Student: The target is a cytochrome c domain-containing protein from Devosia elaeis.

Target sequence: MALALAAAMLPLHAVWPGAAAMAGEAPSQEVFDAAYNLGRSSFSSNCASCHGANGEGDAGPSLVGNALLAKVNVVTETIIHGYSYMPPFGDVLTDAQVAAIATYIRNSWGNEYGFVSPEDAEAAR

Starting nanobody: DVQLQESGGGLVQAGGSLRLSCAASGSILSFLFVGWWRQAPGKEREFVARIFRESNIALADSVKGRFTISIDSAENTLALQMNRLKPEDTAVYYCFAARGRSYWGQGTQVTVSS

Modelled complex:
Amino acid sequence: MALALAAAMLPLHAVWPGAAAMAGEAPSQEVFDAAYNLGRSSFSSNCASCHGANGEGDAGPSLVGNALLAKVNVVTETIIHGYSYMPPFGDVLTDAQVAAIATYIRNSWGNEYGFVSPEDAEAAR
Amino acid sequence: DVQLQESGGGLVQAGGSLRLSCAASGSILSFLFVGWWRQAPGKEREFVARIFRESNIALADSVKGRFTISIDSAENTLALQMNRLKPEDTAVYYCFAARGRSYWGQGTQVTVSS
């Protein structure tokens, strides 16, 4: 009689709290990979002439291991509005392209800062 | 293949003016980004001025009000008008252009004597 009540109490409270929090916070690998690949091609076309094909810098600064890339809003605002001699790309790139470039550079060349969504890019407009 | 060639450098007294030109072997208007950098002896190369998409202009704070960047479409050149020159403006000045690829000129010396 008493054994059935003890078993019901243990499984129920142990199973759920971590999984729900994790499910709401990160993109699927498929979404991340699509953004990364679009970002690589968009970077090659729009950014590499100044930042180098591997982010190593030339006319523009190096993006290798660059701590400023950790800040989503700094990266998205800089791409959209420009900064110093970097021109504004807001009228050249879609929100999806801005987010993809930000995802690519933030996760390449010793950077591991994570995903940027098109909504993050939109917020920076 | 594109080549950039600077001209107009030289020796000038402080307070004087120089106009640098950069000729491209192709059309200068075909580049989305054109500009000038400079490098003084023993220093890192530094930004001076650029034009993006023919109309969006930026200048380094150290040259604002003294330098003007423009495209001379009749001559097919990028120009840098440098007024009220100071000894600290002494450097090799490099033309830069980008269109998918980047191109650097060979540089022209500007020397400002006191």
């Amino acid at each position: 009689m008493a054994l059935a009540l003890a078993a019901a109490m243990l499984p129920l409270h142990a199973v759920w709290p971590g999984a729900a929090a994790m499910a709401g916070e990160a993109p699927s690998q498929e979404v991340f990979d699509a953004a990364y690949n679009l970002g690589r091609s968009s970077f090659s076309s729009n950014c590499a002439s100044c930042h180098g094909a591997n982010g190593e810098g030339d006319a523009g600064p190096s993006l290798v291991g660059n701590a400023l890339l950790a800040k989503v809003n700094v990266v998205t605002e800089t791409i959209i509005h420009g900064y110093s001699y970097m021109p504004p790309f807001g009228d050249v790139l879609t929100d999806a392209q801005v987010a993809a470039i930000a995802t690519y550079i933030r996760n390449s060349w010793g950077n591991e800062y994570g995903f940027v969504s098109p909504e993050d890019a939109e917020a920076a407009r | 293949d594109v080549q950039l060639q600077e001209s107009g450098g030289g020796l000038v007294q402080a307070g004087g003016s120089l106009r640098l030109s950069c000729a491209a072997s192709g059309s200068i208007l075909s580049f989305l980004f054109v500009g000038w950098w400079r490098q003084a002896p023993g220093k890192e190369r530094e930004f001076v001025a650029r034009i993006f998409r023919e109309s969006n202009i930026a200048l380094a704070d150290s040259v604002k009000g003294r330098f003007t960047i423009s495209i001379d479409s009749a001559e097919n050149t990028l120009a840098l008008q440098m007024n009220r020159l100071k000894p600290e403006d002494t450097a090799v000045y490099y033309c830069f252009a980008a269109r998918g690829r980047s191109y650097w000129g060979q540089g022209t010396q500007v020397t400002v004597s006191s």

Tutor: The structures and outcomes here are all predictions, with no binding measurements behind them.

Student: What happens to the nanobody with proline in place of Arg50, threonine in place of Ala98 and arginine in place of Ser102?

Tutor: The predicted effect is strongly negative. In the parent, Arg50 hydrogen-bonds to the backbone of target Tyr85 and rests against target Pro87. Proline cannot donate that bond, but the mutant has no reliable placement, and any of the replacements could contribute.

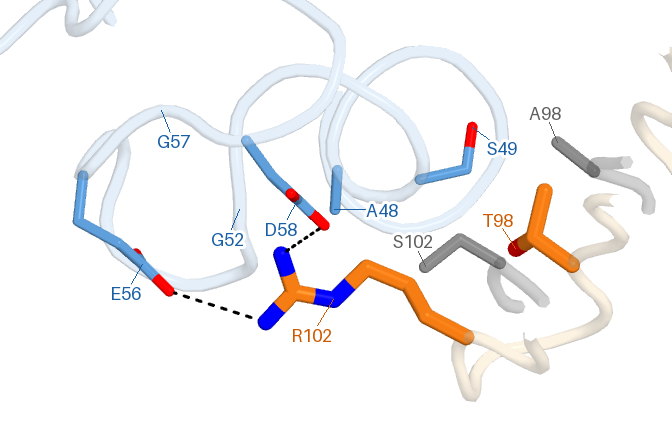
Arginine in place of Ser102 and threonine in place of Ala98 near target Ser49 and Asp58, with old side chains gray, new ones orange and target residues blue. The close-ups each come from a single predicted structure, whose polar contacts are dashed; the description keeps to bonds found in a majority of the models.

Student: What about serine in place of Leu29, lysine in place of Ser55 and aspartate in place of Ser102?

Tutor: This mutant badly underperforms in silico. Positions 29 and 55 make no lasting contact before or after. Asp102 brings a negative charge close to target Asp58, so repulsion is a plausible cause.

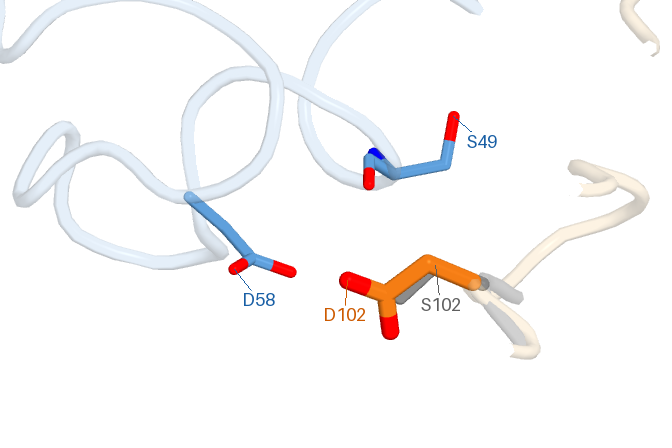
Aspartate in place of Ser102, with target Ser49 and Asp58.

Student: And alanine in place of Arg99 with serine in place of Arg101?

Tutor: The pair is predicted to be beneficial, and this mutant becomes the parent. Position 99 still has no steady contact and 101 still only grazes target Ser49, so their own contacts don't explain the gain.

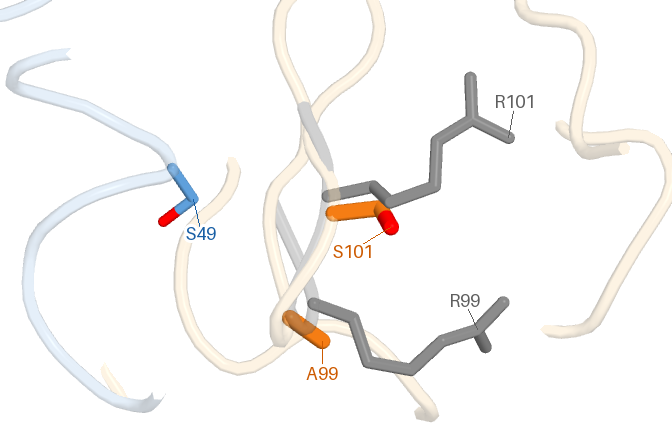
Alanine in place of Arg99 and serine in place of Arg101, with target Ser49.

Student: Isoleucine in place of Arg53 and threonine in place of Ser102?

Tutor: They are predicted to be very damaging. The parent's Arg53 lies against target Val92, and its Ser102 now hydrogen-bonds to the backbone of target Ser49. Either contact might suffer, but the mutant's position is too uncertain to tell.

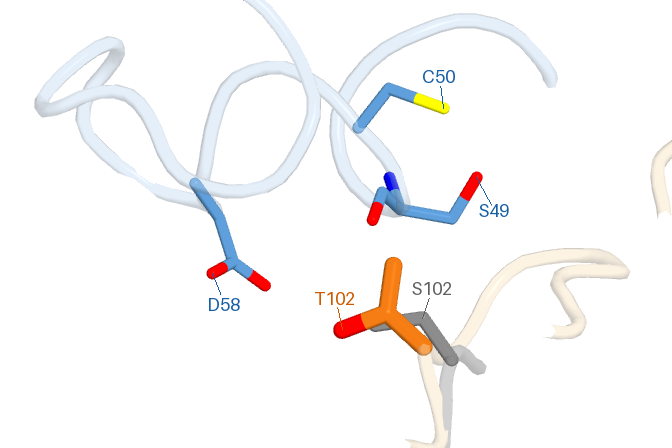
Threonine in place of Ser102, overlaid on the parent's pose, with target Ser49, Cys50 and Asp58.

Student: How does lysine in place of Arg50 fare?

Tutor: It is predicted to be highly deleterious, leaving no dependable binding mode. Lysine keeps the charge, so arginine's flat, branched end probably matters for bonding to the backbone of target Tyr85 and lying against target Pro87.

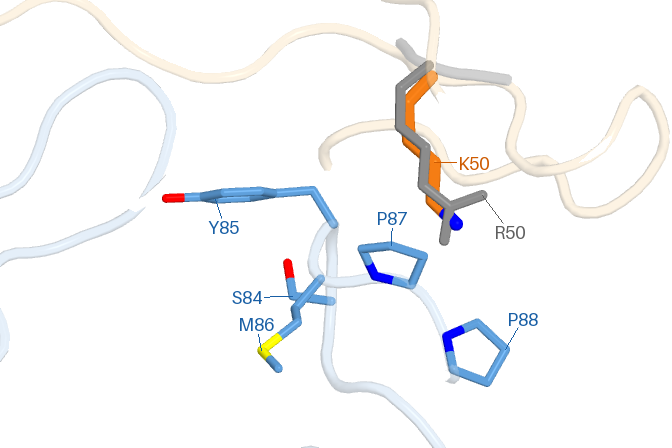
Lysine in place of Arg50, with target Tyr85, Met86 and Pro87.

Student: Serine in place of Gly100 and tyrosine in place of Ser102?

Tutor: The predicted effect is sharply negative. Position 100 loses its faint contacts with target Ser45 and Ser49. Tyr102 still touches target Ser49 but lacks the hydrogen bond, perhaps because its hydroxyl sits too far out.

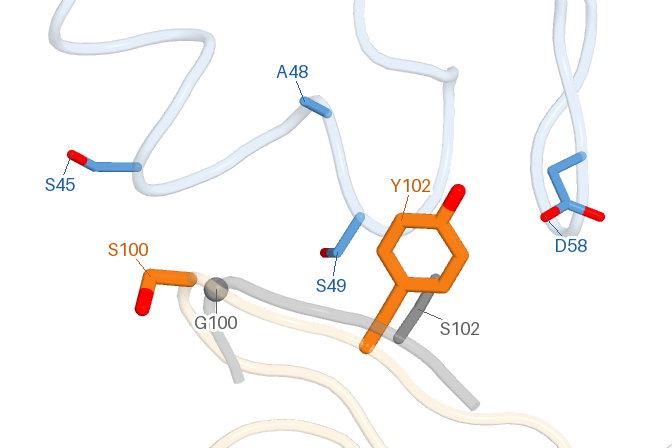
Serine in place of Gly100 and tyrosine in place of Ser102, with target Ser45 and Ser49.

Student: What of valine in place of Phe52 and leucine in place of Ala98?

Tutor: In silico, this mutant greatly underperforms and cannot be placed with confidence. Phe52, in CDR2, covers target Pro87, Pro88 and Phe89, while Ala98 only brushes target Ser49. Valine may be too small for that nonpolar patch, though leucine could also hurt.

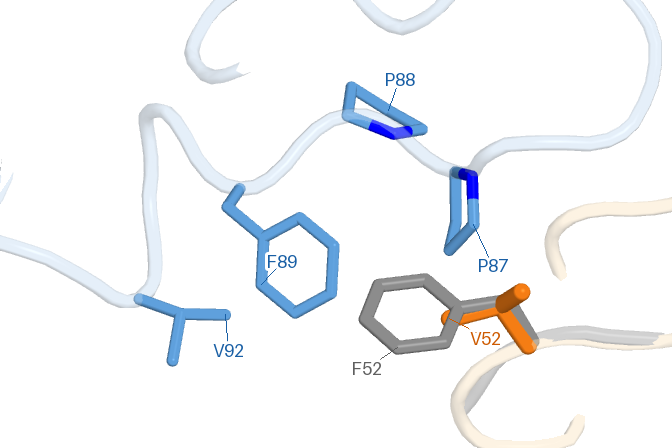
Valine in place of Phe52, overlaid on the parent's pose, with target Pro87, Pro88 and Phe89.

Student: Leucine in place of Phe52, serine in place of Asn56 and histidine in place of Gly100?

Tutor: These are predicted to be severely damaging, and no convincing complex emerges. The parent's Phe52 and Asn56 both touch target Pro88, so shrinking them may loosen that contact. Histidine also adds bulk near target Ser45 and Ser49.

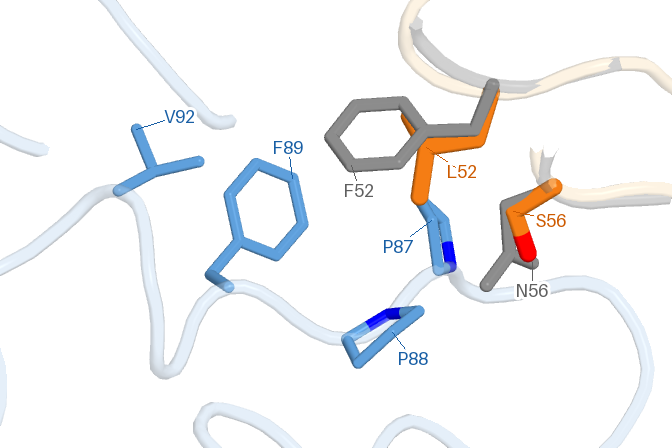
Leucine in place of Phe52 and serine in place of Asn56, overlaid on the parent's pose, with target Pro87 and Pro88.

Student: Valine in place of Phe52, leucine in place of Arg53 and aspartate in place of Phe96?

Tutor: The predicted effect is strongly negative, with the binding geometry unresolved. Besides altering two CDR2 contacts, this puts a charge where Phe96 meets target Cys50 and Ala59, a surface likely to prefer a hydrophobic partner.

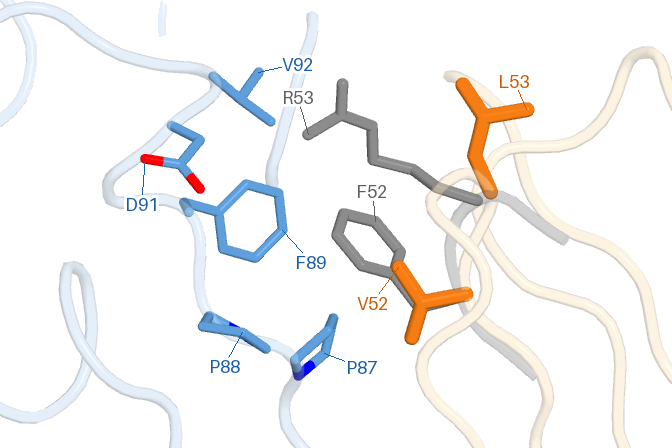
Valine in place of Phe52 and leucine in place of Arg53, overlaid on the parent's pose, with target Phe89 and Val92.

Student: And threonine in place of Ser102 alone?

Tutor: It is predicted to be highly deleterious. Thr102 stays against target Ser49 but loses the backbone hydrogen bond, and the nanobody's Trp104 stops packing against target Asp58. The added methyl may keep the hydroxyl from lining up.

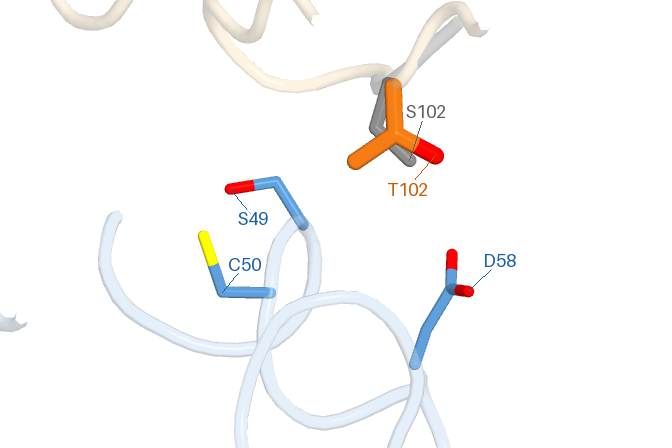
Threonine in place of Ser102, with target Ser49, Cys50 and Asp58.

Student: Tryptophan in place of Phe52?

Tutor: This mutant outperforms in silico and becomes the parent. Trp52 keeps the contacts with target Pro87, Pro88 and Phe89 and adds a hydrogen bond to the backbone of that Pro88. Its ring NH, which phenylalanine lacks, probably explains the gain, even though the nanobody's Asn56 loses its packing there.

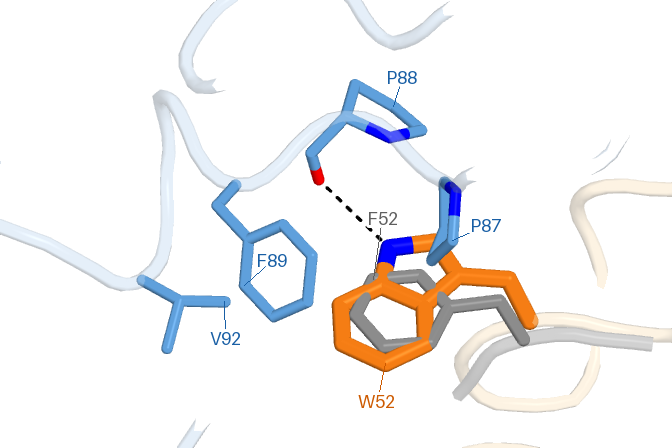
Tryptophan in place of Phe52, with target Pro87, Pro88 and Phe89.

Student: Isoleucine in place of both Phe96 and Gly100, with alanine in place of Ser102?

Tutor: The predicted effect is negative. Ile96 loses target Cys50 and scarcely reaches target Ala59, Ile100 makes only light contact, and Ala102 loses the hydrogen bond to target Ser49. A new bond from the nanobody's Ala99 backbone to that serine apparently cannot compensate.

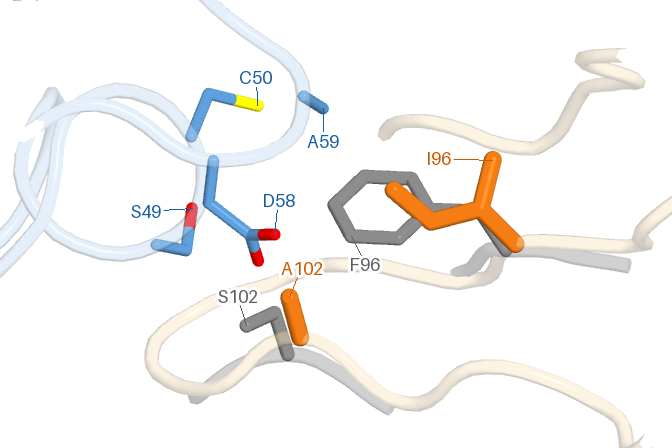
Isoleucine in place of Phe96 and alanine in place of Ser102, with target Ser49, Cys50 and Ala59.

Student: Methionine in place of Phe33, phenylalanine in place of Trp52 and leucine in place of Arg53?

Tutor: This mutant underperforms in silico by a wide margin. Met33 still meets target Pro87, but Phe52 gives up target Pro88, hydrogen bond included, and touches target Val92, which Leu53 only skims. Their individual effects cannot be separated.

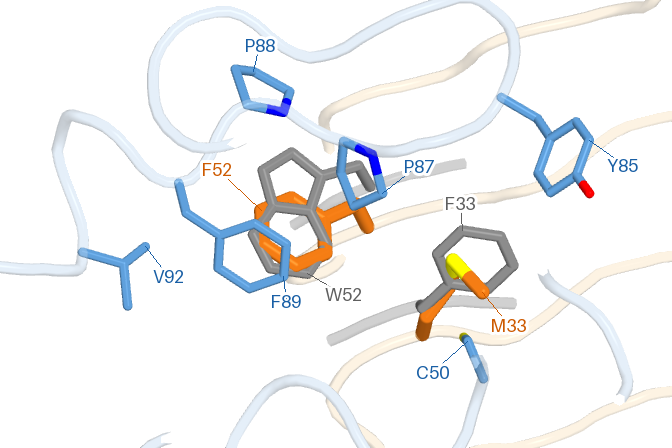
Phenylalanine in place of Trp52 and methionine in place of Phe33, with target Pro87, Pro88 and Val92.

Student: Isoleucine in place of Phe96, threonine in place of Gly100 and tyrosine in place of Ser102?

Tutor: Together they are predicted to be very damaging. No trustworthy pose results, but earlier mutants suggest poorer packing at position 96 and a lost hydrogen bond at 102.

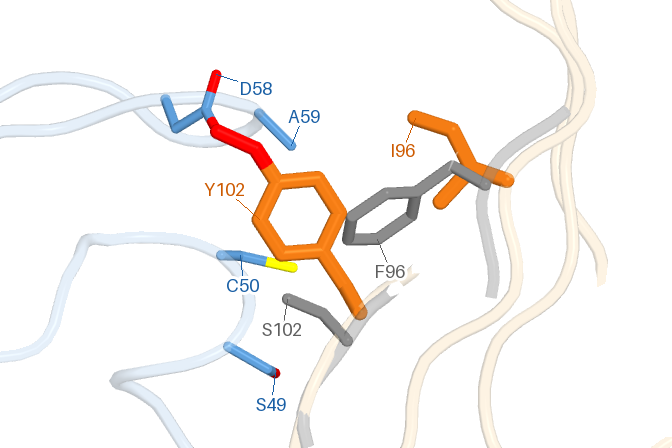
Tyrosine in place of Ser102 and isoleucine in place of Phe96, with target Ser49, Cys50 and Ala59.

Student: Histidine in place of Trp52, phenylalanine in place of Arg53 and arginine in place of Phe96?

Tutor: The predicted effect is heavily negative, and the mutant's placement is uncertain. Histidine offers the target's prolines less surface, and arginine brings charge toward target Cys50 and Ala59. Both may contribute, as may disturbing the contact with target Val92.

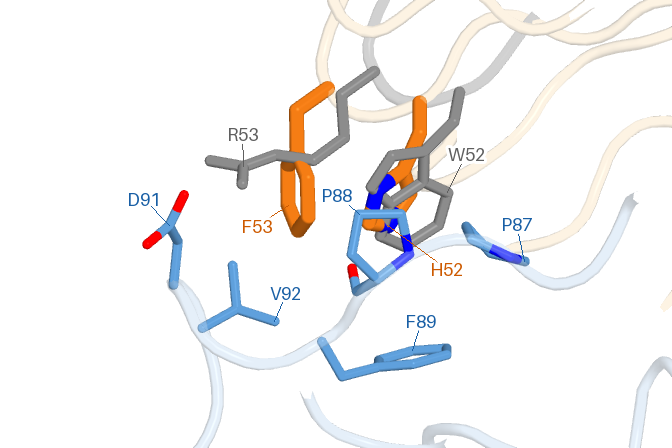
Histidine in place of Trp52 and phenylalanine in place of Arg53, with target Pro88, Phe89 and Val92.

Student: Methionine in place of Leu32, valine in place of Ala58 and alanine in place of Gly100?

Tutor: This combination is predicted to be advantageous and becomes the parent. Met32, in CDR1, reaches target Val92, whereas leucine had no steady contact, and the nanobody's Ala99 backbone gains a hydrogen bond to target Ser49. Its positions 58 and 100 still touch the target only lightly. Both new contacts may help, but no single replacement can be credited.

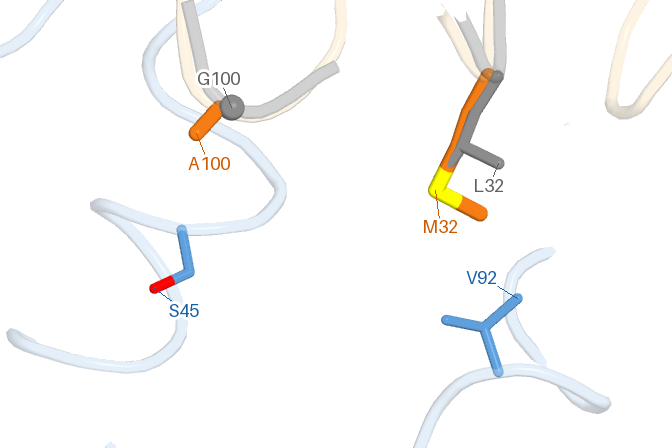
Alanine in place of Gly100 and methionine in place of Leu32, with target Ser45 and Val92.

Student: Histidine in place of Arg50 and threonine in place of Ala99?

Tutor: They are predicted to be severely deleterious, with no credible pose. Histidine is probably too short to reproduce arginine's bond to target Tyr85, and threonine might disturb the backbone bond to target Ser49.

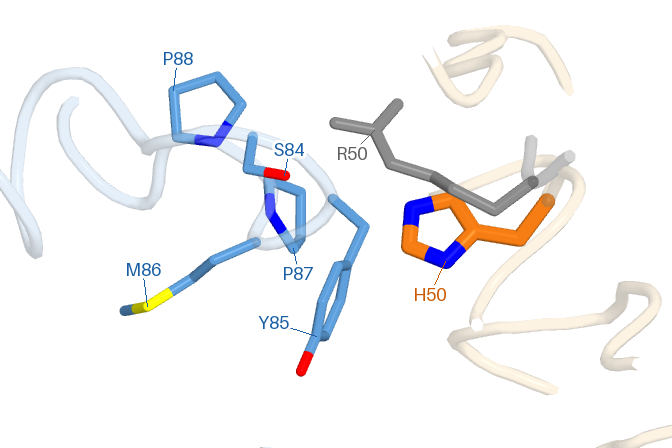
Histidine in place of Arg50, with target Tyr85, Met86 and Pro87.

Student: Which design is best overall?

Tutor: The current parent, which far outperforms the starting nanobody in silico and has a confidently modelled interface. It carries forward Met32, Trp52, Val58, Ala99, Ala100 and Ser101.

Its sequence: DVQLQESGGGLVQAGGSLRLSCAASGSILSFMFVGWWRQAPGKEREFVARIWRESNIVLADSVKGRFTISIDSAENTLALQMNRLKPEDTAVYYCFAAAASSYWGQGTQVTVSS

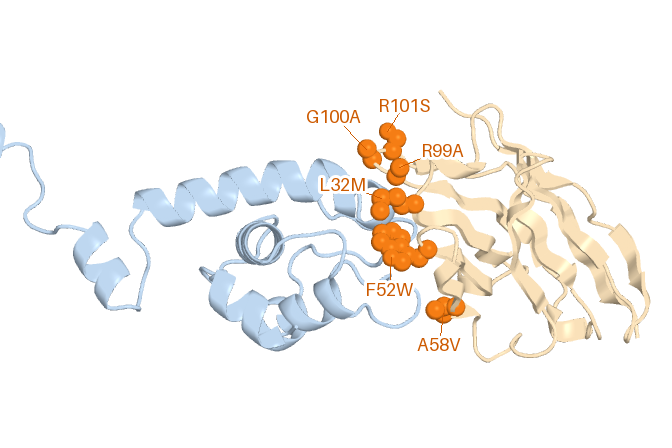
The whole final complex, with the target pale blue, the nanobody pale orange and side chains that differ from the start as orange spheres.

Student: So what does this target want from a binder?

Tutor: The predictions favor broad packing over target Pro87 to Val92, supplied by the nanobody's Met32, Phe33, Arg53 and Trp52, whose large ring also donates a hydrogen bond. They favor precise bonds to the target backbone, from arginine at 50 to target Tyr85 and from a compact serine at 102 to target Ser49, which the nanobody's Ala99 backbone also engages. Aromatic Phe96 appears to suit target Cys50 and Ala59.

The nanobody's framework also takes part, though it is never varied: Trp37 and Phe47 lie against target Tyr85, while Arg45 forms a salt bridge and Trp104 a hydrogen bond with target Asp58.

The predictions disfavor even lysine in place of Arg50 or threonine in place of Ser102. Less certainly, since the evidence comes from combined replacements, they argue against smaller side chains at 52, hydrophobic replacements at 53, smaller or charged residues at 96, and negative charge beside target Asp58.